Changing a minibinder against mannose-6-phosphate isomerase

The target was mannose-6-phosphate isomerase, with this sequence: MKKINVKEKLEKFSDYWSPRIVGELNGQQVKLAKLKGEFIWHSHEEEDEMFWIVKGKLKIEFKDKIVEIKENEFFIVPRGVEHKPIAEDEVHVMLFEPASTKHTGNEKHRLTNNDQEHL

The starting binder was an 84-residue minibinder: NEIEEIVEALEELVEALESPPNYSLETYKKFLKGFKKILKRAVKLSRRVHKEGMSPEEEEIFANVFIILYNAIDYVERKIKELQ

In silico complex, binder last:
């Protein structure tokens, strides 16, 4: 058992859209990510996903509305709900979701880190 | 098709970026312009394909494209900053 300093963990990586696992509990994972730019429309059929904003501001577009999540706010996207994340500037997020959740394509590349690495 | 064109353009630019160890400032600026042009195309296309009905395979392709683009742009921007 040891405490996790979120800011210290966020300083250990710089790539975008590649979450790092920083904790596990009850089949769920606590992940940290840095996001920038507009991503794709997607949904997670079997998993709810929490977006907690550690630093910055994230917009999440839904079919009928846009939700803006500011620093120290969180929003839970229910399973099956299509959404598009938009980070107009770099945002730091904490994610809480089942370990089964997949976040990106499966191809590995030197300029990307698509593995859900533990930090 | 347009998705394939974007993927091919991105692959060519990434491969060029990875081959030699270091480039001049001006060459990195050219890489940045190229990646931003591909990004603009990818954003427009992904929005259009979504309206038309994006398949799970297309979702995976666009996700990979965007991840590579944002990280490539960030990498090149840091190189430009180092050389200035």
């Amino acid at each position: 058992m040891k405490k996790i300093n979120v800011k210290e963990k966020l300083e250990k990586f710089s790539d975008y859209w590649s979450p790092r696992i920083v904790g596990e509990l009850n089949g769920q994972q606590v992940k940290l990510a840095k996001l920038k730019g507009e991503f794709i429309w997607h949904s997670h059929e079997e998993e709810d996903e929490m977006f907690w904003i550690v630093k910055g501001k994230l917009k999440i577009e839904f079919k009928d509305k846009i939700v803006e999540i500011k620093e120290n706010e969180f929003f839970i996207v229910p399973r099956g709900v299509e959404h598009k994340p938009i980070a107009e500037d770099e945002v730091h997020v904490m994610l809480f979701e089942p370990a089964s959740t997949k976040h990106t394509g499966n191809e590995k590349h030197r300029l990307t880190n698509n593995d859900q690495e533990h930090l | 098709n347009e998705i394939e064109e974007i993927v091919e353009a991105l692959e060519e630019l990434v491969e060029a970026l990875e081959s030699p160890p270091n480039y001049s400032l001006e060459t990195y600026k050219k890489f940045l312009k190229g990646f931003k042009k591909i990004l603009k195309r990818a954003v427009k296309l992904s929005r259009r394909v979504h309206k038309e009905g994006m398949s799970p395979e297309e979702e995976e392709i666009f996700a990979n494209v965007f991840i590579i683009l944002y990280n490539a742009i960030d990498y090149v921007e840091r190189k430009i900053k180092e050389l200035q």

All structures and changes in binding described here were predicted by computation, not measured.

The first round changed the binder's valine 14 to glutamate and phenylalanine 62 to methionine. Val14, in the first helix, rested against the target's His109, while Phe62, in the third, grazed its Ile40. This variant was predicted to be a weaker binder than the starting design, which remained the reference, the best design so far and the basis for the next change. Glu14 only brushed target His109 and Leu111, and Met62 stayed at the fringe of Ile40. Losing the valine's nonpolar contact may have mattered, but the two changes could not be separated.

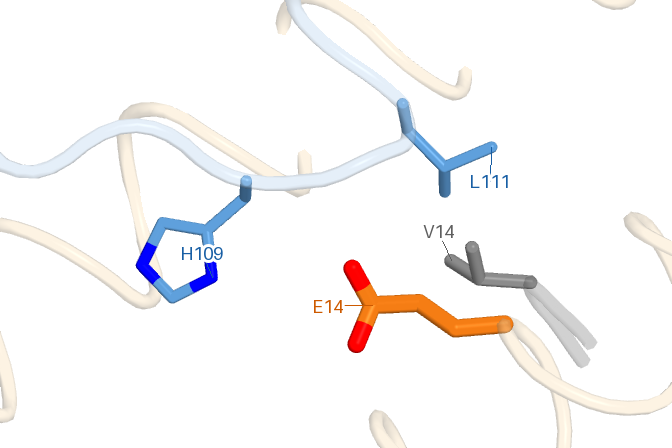
Valine 14 to glutamate, with the old side chain in gray, the new one in orange, and the target's His109 and Leu111 in blue. Only one of the repeated predictions is pictured each time, with dashes for its possible hydrogen bonds; the text goes by what most predictions agree on, which may be fewer bonds.

Round two changed asparagine 71 to serine in the third helix. Asn71 lay against the target's Asp15 and Tyr16 and hydrogen bonded to the Tyr16 backbone. Serine here was predicted to disfavor binding. It gave up those contacts and met target Leu111 instead, probably because it was too short to reach the same backbone.

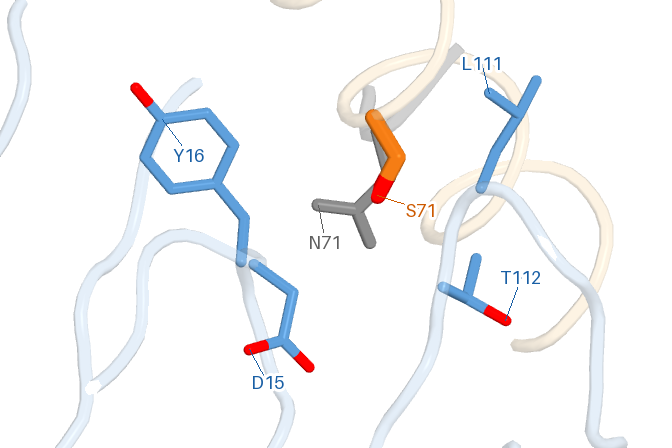
Asparagine 71 to serine, with the target's Asp15, Tyr16, Leu111 and Thr112.

Round three changed leucine 17 to proline in the first helix, where Leu17 just reached the target's Leu111. On its own, the variant was expected to bind about as tightly as the reference. Pro17 had no lasting contact with the target, and the binder's Val14 and Glu18 lost some packing. Proline usually strains a helix, so the tolerance suggested that this stretch contributed little. The tie left the reference unchanged.

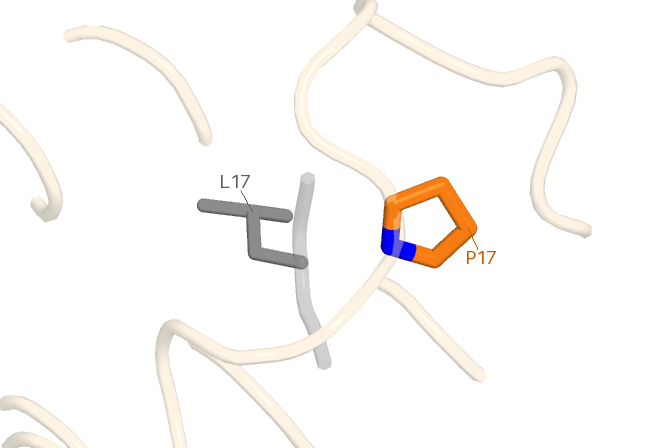
Leucine 17 to proline, with the old binder laid onto the new pose and no target residue near enough to draw.

Round four changed asparagine 71 to alanine, again replacing the side chain that met target Asp15 and Tyr16. According to the model, binding was essentially unaffected. Like serine, Ala71 lost the hydrogen bond and touched target Leu111, so that lost bond alone could not explain round two. Alanine's greater preference for helices, or its better match to a leucine, may have made up the difference.

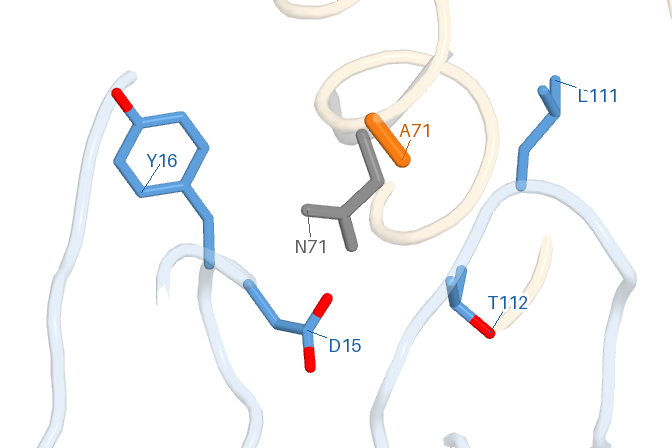
Asparagine 71 to alanine, beside the target's Asp15, Tyr16, Leu111 and Thr112.

Round five changed asparagine 64 to aspartate and tyrosine 75 to isoleucine, both in the third helix. Asn64 sat against the target's Gly105, and Tyr75 against its Leu111. In predicted binding, the variant was much like the reference. Asp64 moved to target His109, while Ile75 kept the Leu111 contact, which apparently did not require an aromatic ring.

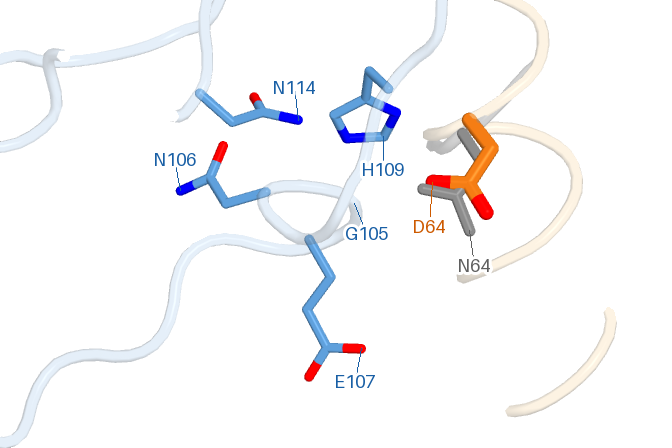
Asparagine 64 to aspartate, near the target's Gly105, Asn106, Glu107 and His109.

Round six changed glutamate 59 to serine, early in the third helix, where Glu59 skimmed the target's Ile40, Trp41 and His42. The change had a neutral influence on modelled binding. Ser59 was similarly loose beside target Ile40, Trp41 and Thr104, suggesting that neither polar side chain offered much there.

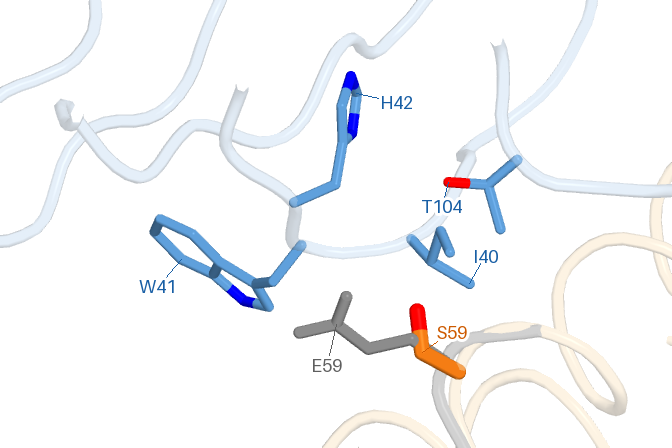
Glutamate 59 to serine, with the target's Ile40, Trp41, His42 and Thr104.

Round seven changed tyrosine 70 to phenylalanine. From the third helix, Tyr70 nestled against the target's Trp17, Lys36, Gly37 and Glu38 and hydrogen bonded to the Glu38 backbone. With this change alone, the binder was expected to hold far less tightly than the reference. Phe70 kept most of the ring contacts but lost Lys36 and the hydrogen bond, and binder Phe66 came away from target Phe39. Since only a hydroxyl had been removed, that group probably anchored the ring to the target loop.

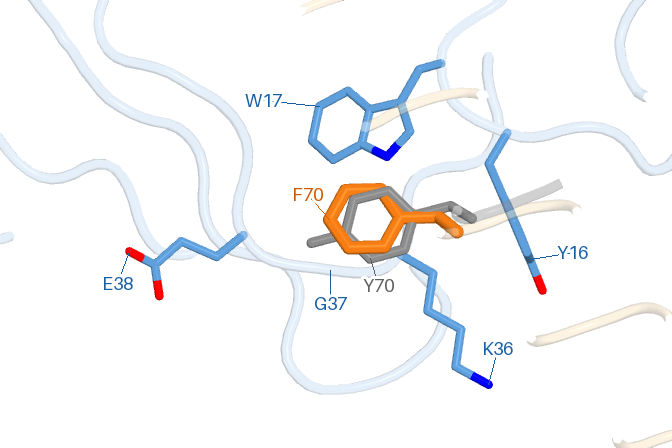
Tyrosine 70 to phenylalanine, among the target's Trp17, Lys36, Gly37 and Glu38.

Round eight changed glutamate 18 to aspartate in the first helix. Glu18 hydrogen bonded to the target's His109 and formed a salt bridge with its Arg110. The model left binding about where it had been. The shorter Asp18 preserved the salt bridge but not the hydrogen bond, which therefore seemed dispensable.

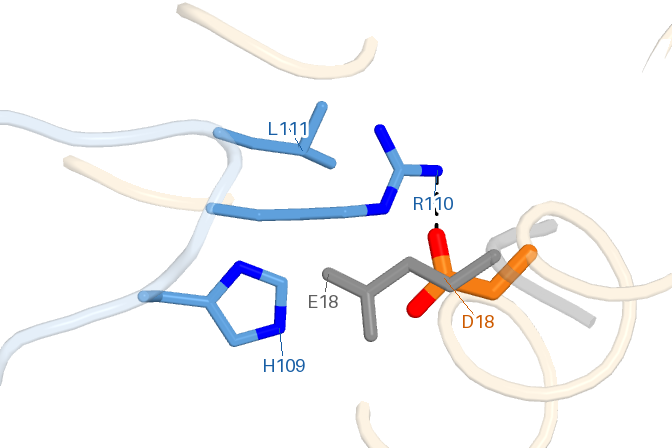
Glutamate 18 to aspartate, with the target's His109, Arg110 and Leu111.

Round nine changed valine 43 to leucine and tyrosine 75 to isoleucine. Val43, in the second helix, scarcely reached the target's Glu38, and Tyr75 leaned on its Leu111. The variant was predicted to be a stronger binder and became the reference, carrying both changes forward. Leu43 settled against Glu38, while Ile75 touched Leu111 only lightly. The binder's Glu18 and Ala63 also gained contact with target Leu111 and Ile40, respectively. The longer leucine plausibly filled a gap, but it was not tested alone, so the gain belonged to the pair.

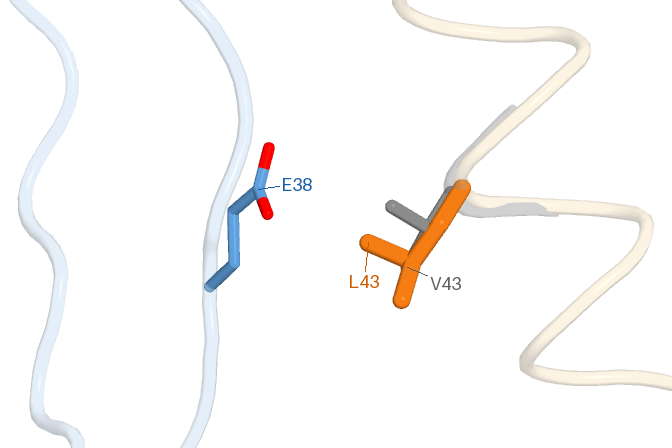
Valine 43 to leucine, beside the target's Glu38.

Round ten changed glutamate 18 to tryptophan. Glu18 now lay against the target's Arg110 and Leu111, still pairing with the arginine's charge. Tryptophan here was neutral for predicted binding. Trp18 found no stable partner on the target, which implied that even the salt bridge added little.

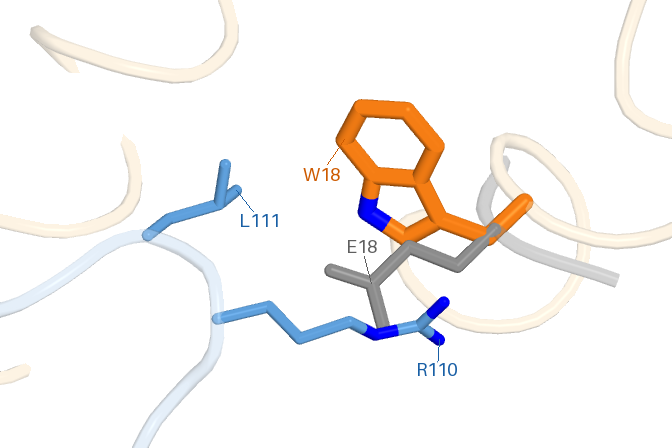
Glutamate 18 to tryptophan, with the target's Arg110 and Leu111.

Round eleven changed alanine 63 to leucine in the third helix, where Ala63 was tucked against the target's Phe39, Ile40 and Thr104. By itself, this change was expected to loosen binding. Leu63 kept Phe39 and Ile40 but lost Thr104. Binder Glu60 also lost its hydrogen bond to the target's Gly105 backbone, and binder Ile67 left target Trp17. Although new contacts formed nearby, the extra bulk probably disturbed a close fit.

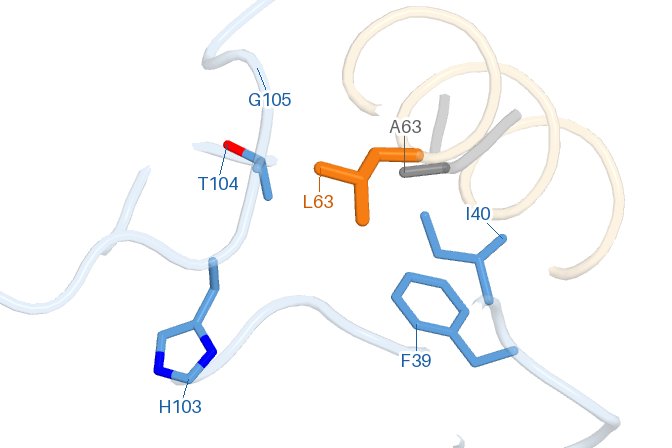
Alanine 63 to leucine, among the target's Phe39, Ile40, Thr104 and Gly105.

Round twelve changed glutamate 60 to glutamine. From the third helix, Glu60 hydrogen bonded to the target backbone at Gly105 and Asn106. According to the model, this made no real difference to binding. Gln60 retained the Gly105 bond and rested on target Thr104, so a negative charge seemed unnecessary.

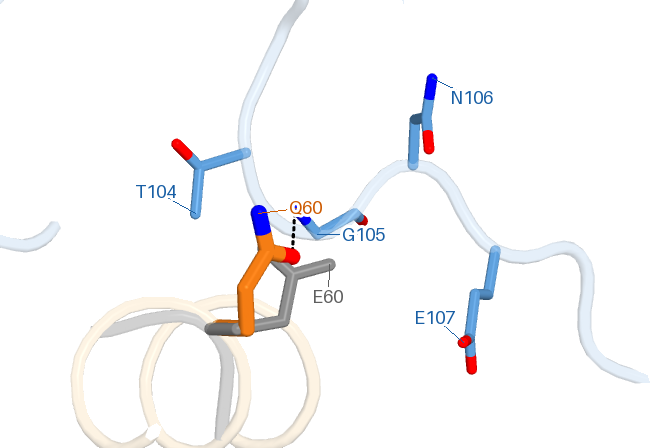
Glutamate 60 to glutamine, along the target's Thr104, Gly105, Asn106 and Glu107.

Round thirteen changed glutamate 59 to isoleucine. In this reference, Glu59 made glancing contact with the target's Ile40, Trp41 and Thr104. The variant was a stronger binder in the prediction and became the new reference. Ile59 itself only brushed those residues and target His42, but the binder's Met54 and Phe62 closed onto Ile40 as its Ala63 drew away. Serine had been neutral, so removing the charge was probably not enough. A hydrophobic side chain may have helped its neighbors gather around Ile40.

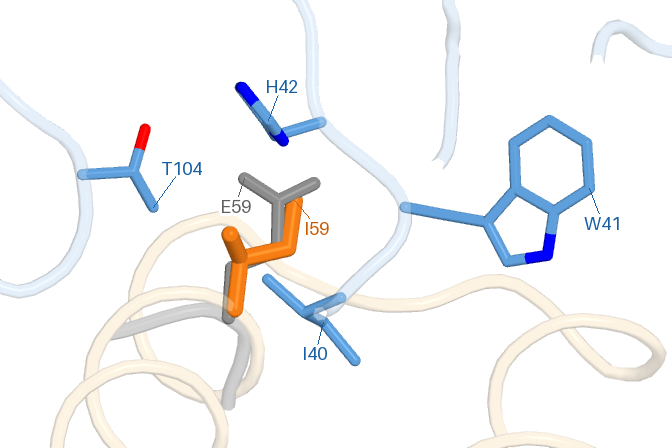
Glutamate 59 to isoleucine, with the target's Ile40, Trp41, His42 and Thr104.

Round fourteen changed histidine 50 to tyrosine in the second helix. His50 lay against the target's Trp41 and Glu82 and hydrogen bonded to both. The swap neither favored nor disfavored computed binding. Tyr50 still touched both and kept the bond to Glu82, suggesting that another ring with a hydrogen bond donor could do the job.

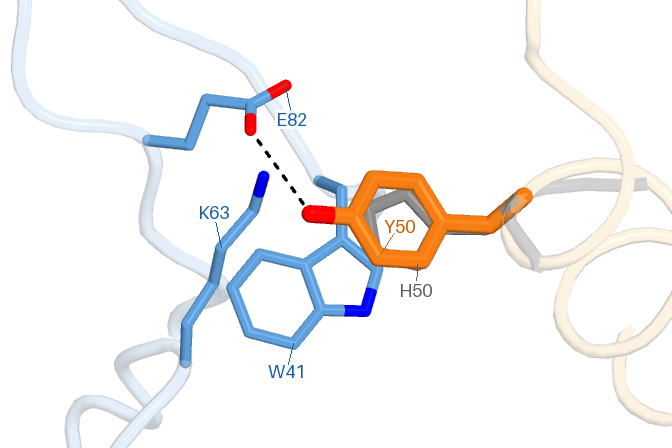
Histidine 50 to tyrosine, beside the target's Trp41, Lys63 and Glu82.

Round fifteen changed only asparagine 64 to aspartate. Asn64 now touched the target's Gly105 and Glu107, hydrogen bonding to the latter's backbone and side chain. Taken alone, the variant was expected to bind about as well as the reference. Asp64 sat against target Gly105 and Asn106 and bonded to the Asn106 backbone and to His109. This loop apparently offered alternative partners for a polar group.

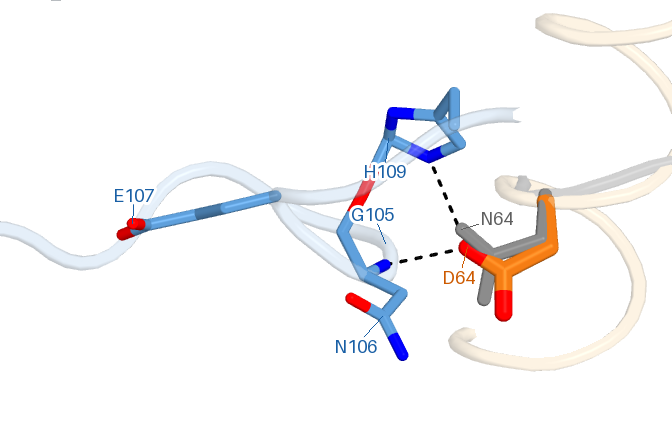
Asparagine 64 to aspartate, with the target's Gly105, Asn106, Glu107 and His109.

Round sixteen changed glutamate 60 to glycine, removing a side chain that bonded to the target's Gly105 backbone. In the model, binding stayed about the same. Gly60 made no consistent contact with the target, so the bond that glutamine had preserved appeared optional too.

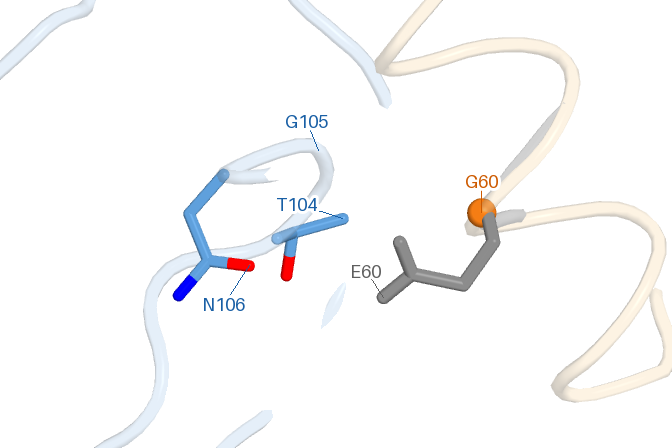
Glutamate 60 to glycine, near the target's Thr104, Gly105 and Asn106.

Round seventeen changed histidine 50 to tyrosine and isoleucine 68 to threonine. His50 bonded to the target's Trp41 and Glu82, while Ile68, in the third helix, leaned on its His109. The variant was comparable to the reference in predicted binding. Tyr50 behaved as before, and Thr68 only grazed target His109 and Leu111. The binder's Asn64 and Ile67 picked up contact with His109, perhaps compensating.

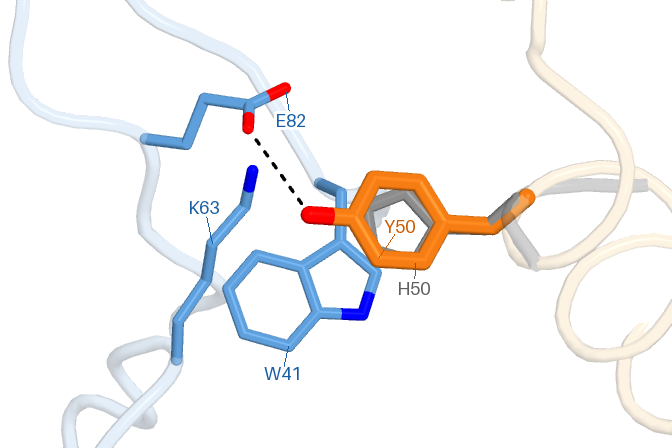
Histidine 50 to tyrosine, with the target's Trp41, Lys63 and Glu82.

Round eighteen changed isoleucine 67 to methionine and tyrosine 70 to glutamate. Ile67 fitted against the target's Trp17, Phe39 and Gly105. One helical turn away, Tyr70 shared Trp17 and held the target loop from Lys36 to Glu38. Together, the changes were predicted to strongly disfavor binding. Met67 traded Phe39 for target Thr112, while Glu70 kept only Lys36 and Gly37 and lacked the backbone hydrogen bond. Losing the tyrosine was a likely cause, given round seven, though methionine may have contributed.

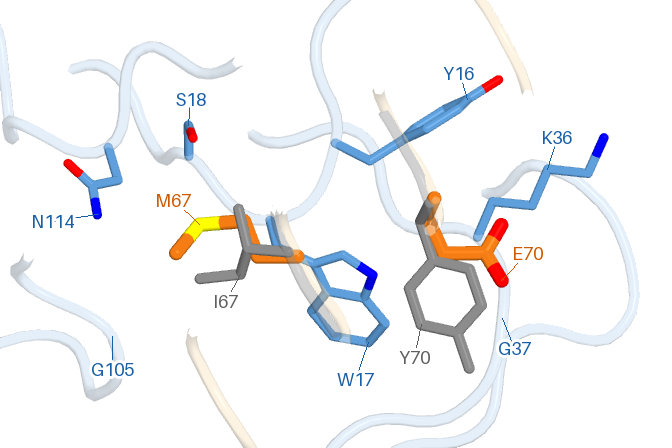
Isoleucine 67 to methionine and tyrosine 70 to glutamate, among the target's Trp17, Lys36, Gly37 and Gly105.

Round nineteen changed isoleucine 67 to asparagine, at the same site against target Trp17, Phe39 and Gly105. This change alone was expected to make binding far weaker than in the reference. Asn67 still touched Trp17 and hydrogen bonded to target Asp15 and the Tyr16 backbone, but it left Phe39 and Gly105. The binder shifted on the target, and its Arg47 lost a salt bridge with target Glu38. New polar bonds apparently could not replace a hydrophobic fit against aromatic rings.

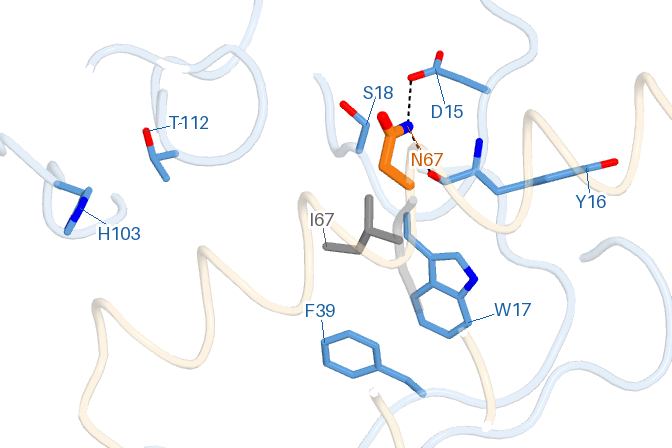
Isoleucine 67 to asparagine, with the target's Asp15, Tyr16, Trp17 and Phe39.

The best design overall came from round thirteen and was predicted to bind far better than the start, with a confidently modelled interface. It carried valine 43 to leucine, glutamate 59 to isoleucine and tyrosine 75 to isoleucine.

Its sequence was: NEIEEIVEALEELVEALESPPNYSLETYKKFLKGFKKILKRALKLSRRVHKEGMSPEEIEIFANVFIILYNAIDIVERKIKELQ

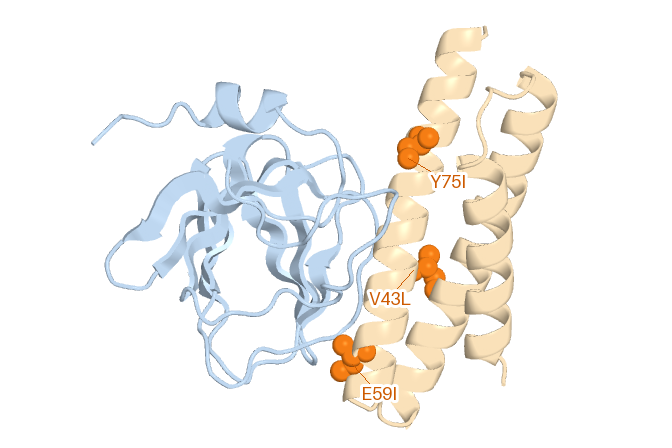
The whole final complex, with the target in pale blue, the binder in pale orange, and side chains that differ from the start as orange spheres.

Against this target, the predictions favored an interface carried by the binder's third helix: tyrosine at 70, with its ring on target Trp17 and its hydroxyl at the Glu38 backbone, a hydrophobic isoleucine at 67 against Trp17 and Phe39, and a small alanine at 63. They also favored isoleucine at 59, near target Ile40, and leucine at 43 together with isoleucine at 75. Binder position 50 accepted histidine or tyrosine, 64 asparagine or aspartate, and 71 asparagine or alanine, while 18 and 60 tolerated losing their contacts altogether. The predictions argued against removing the hydroxyl at 70, putting a polar asparagine at 67, adding bulk at 63, using serine at 71, or combining glutamate at 14 with methionine at 62.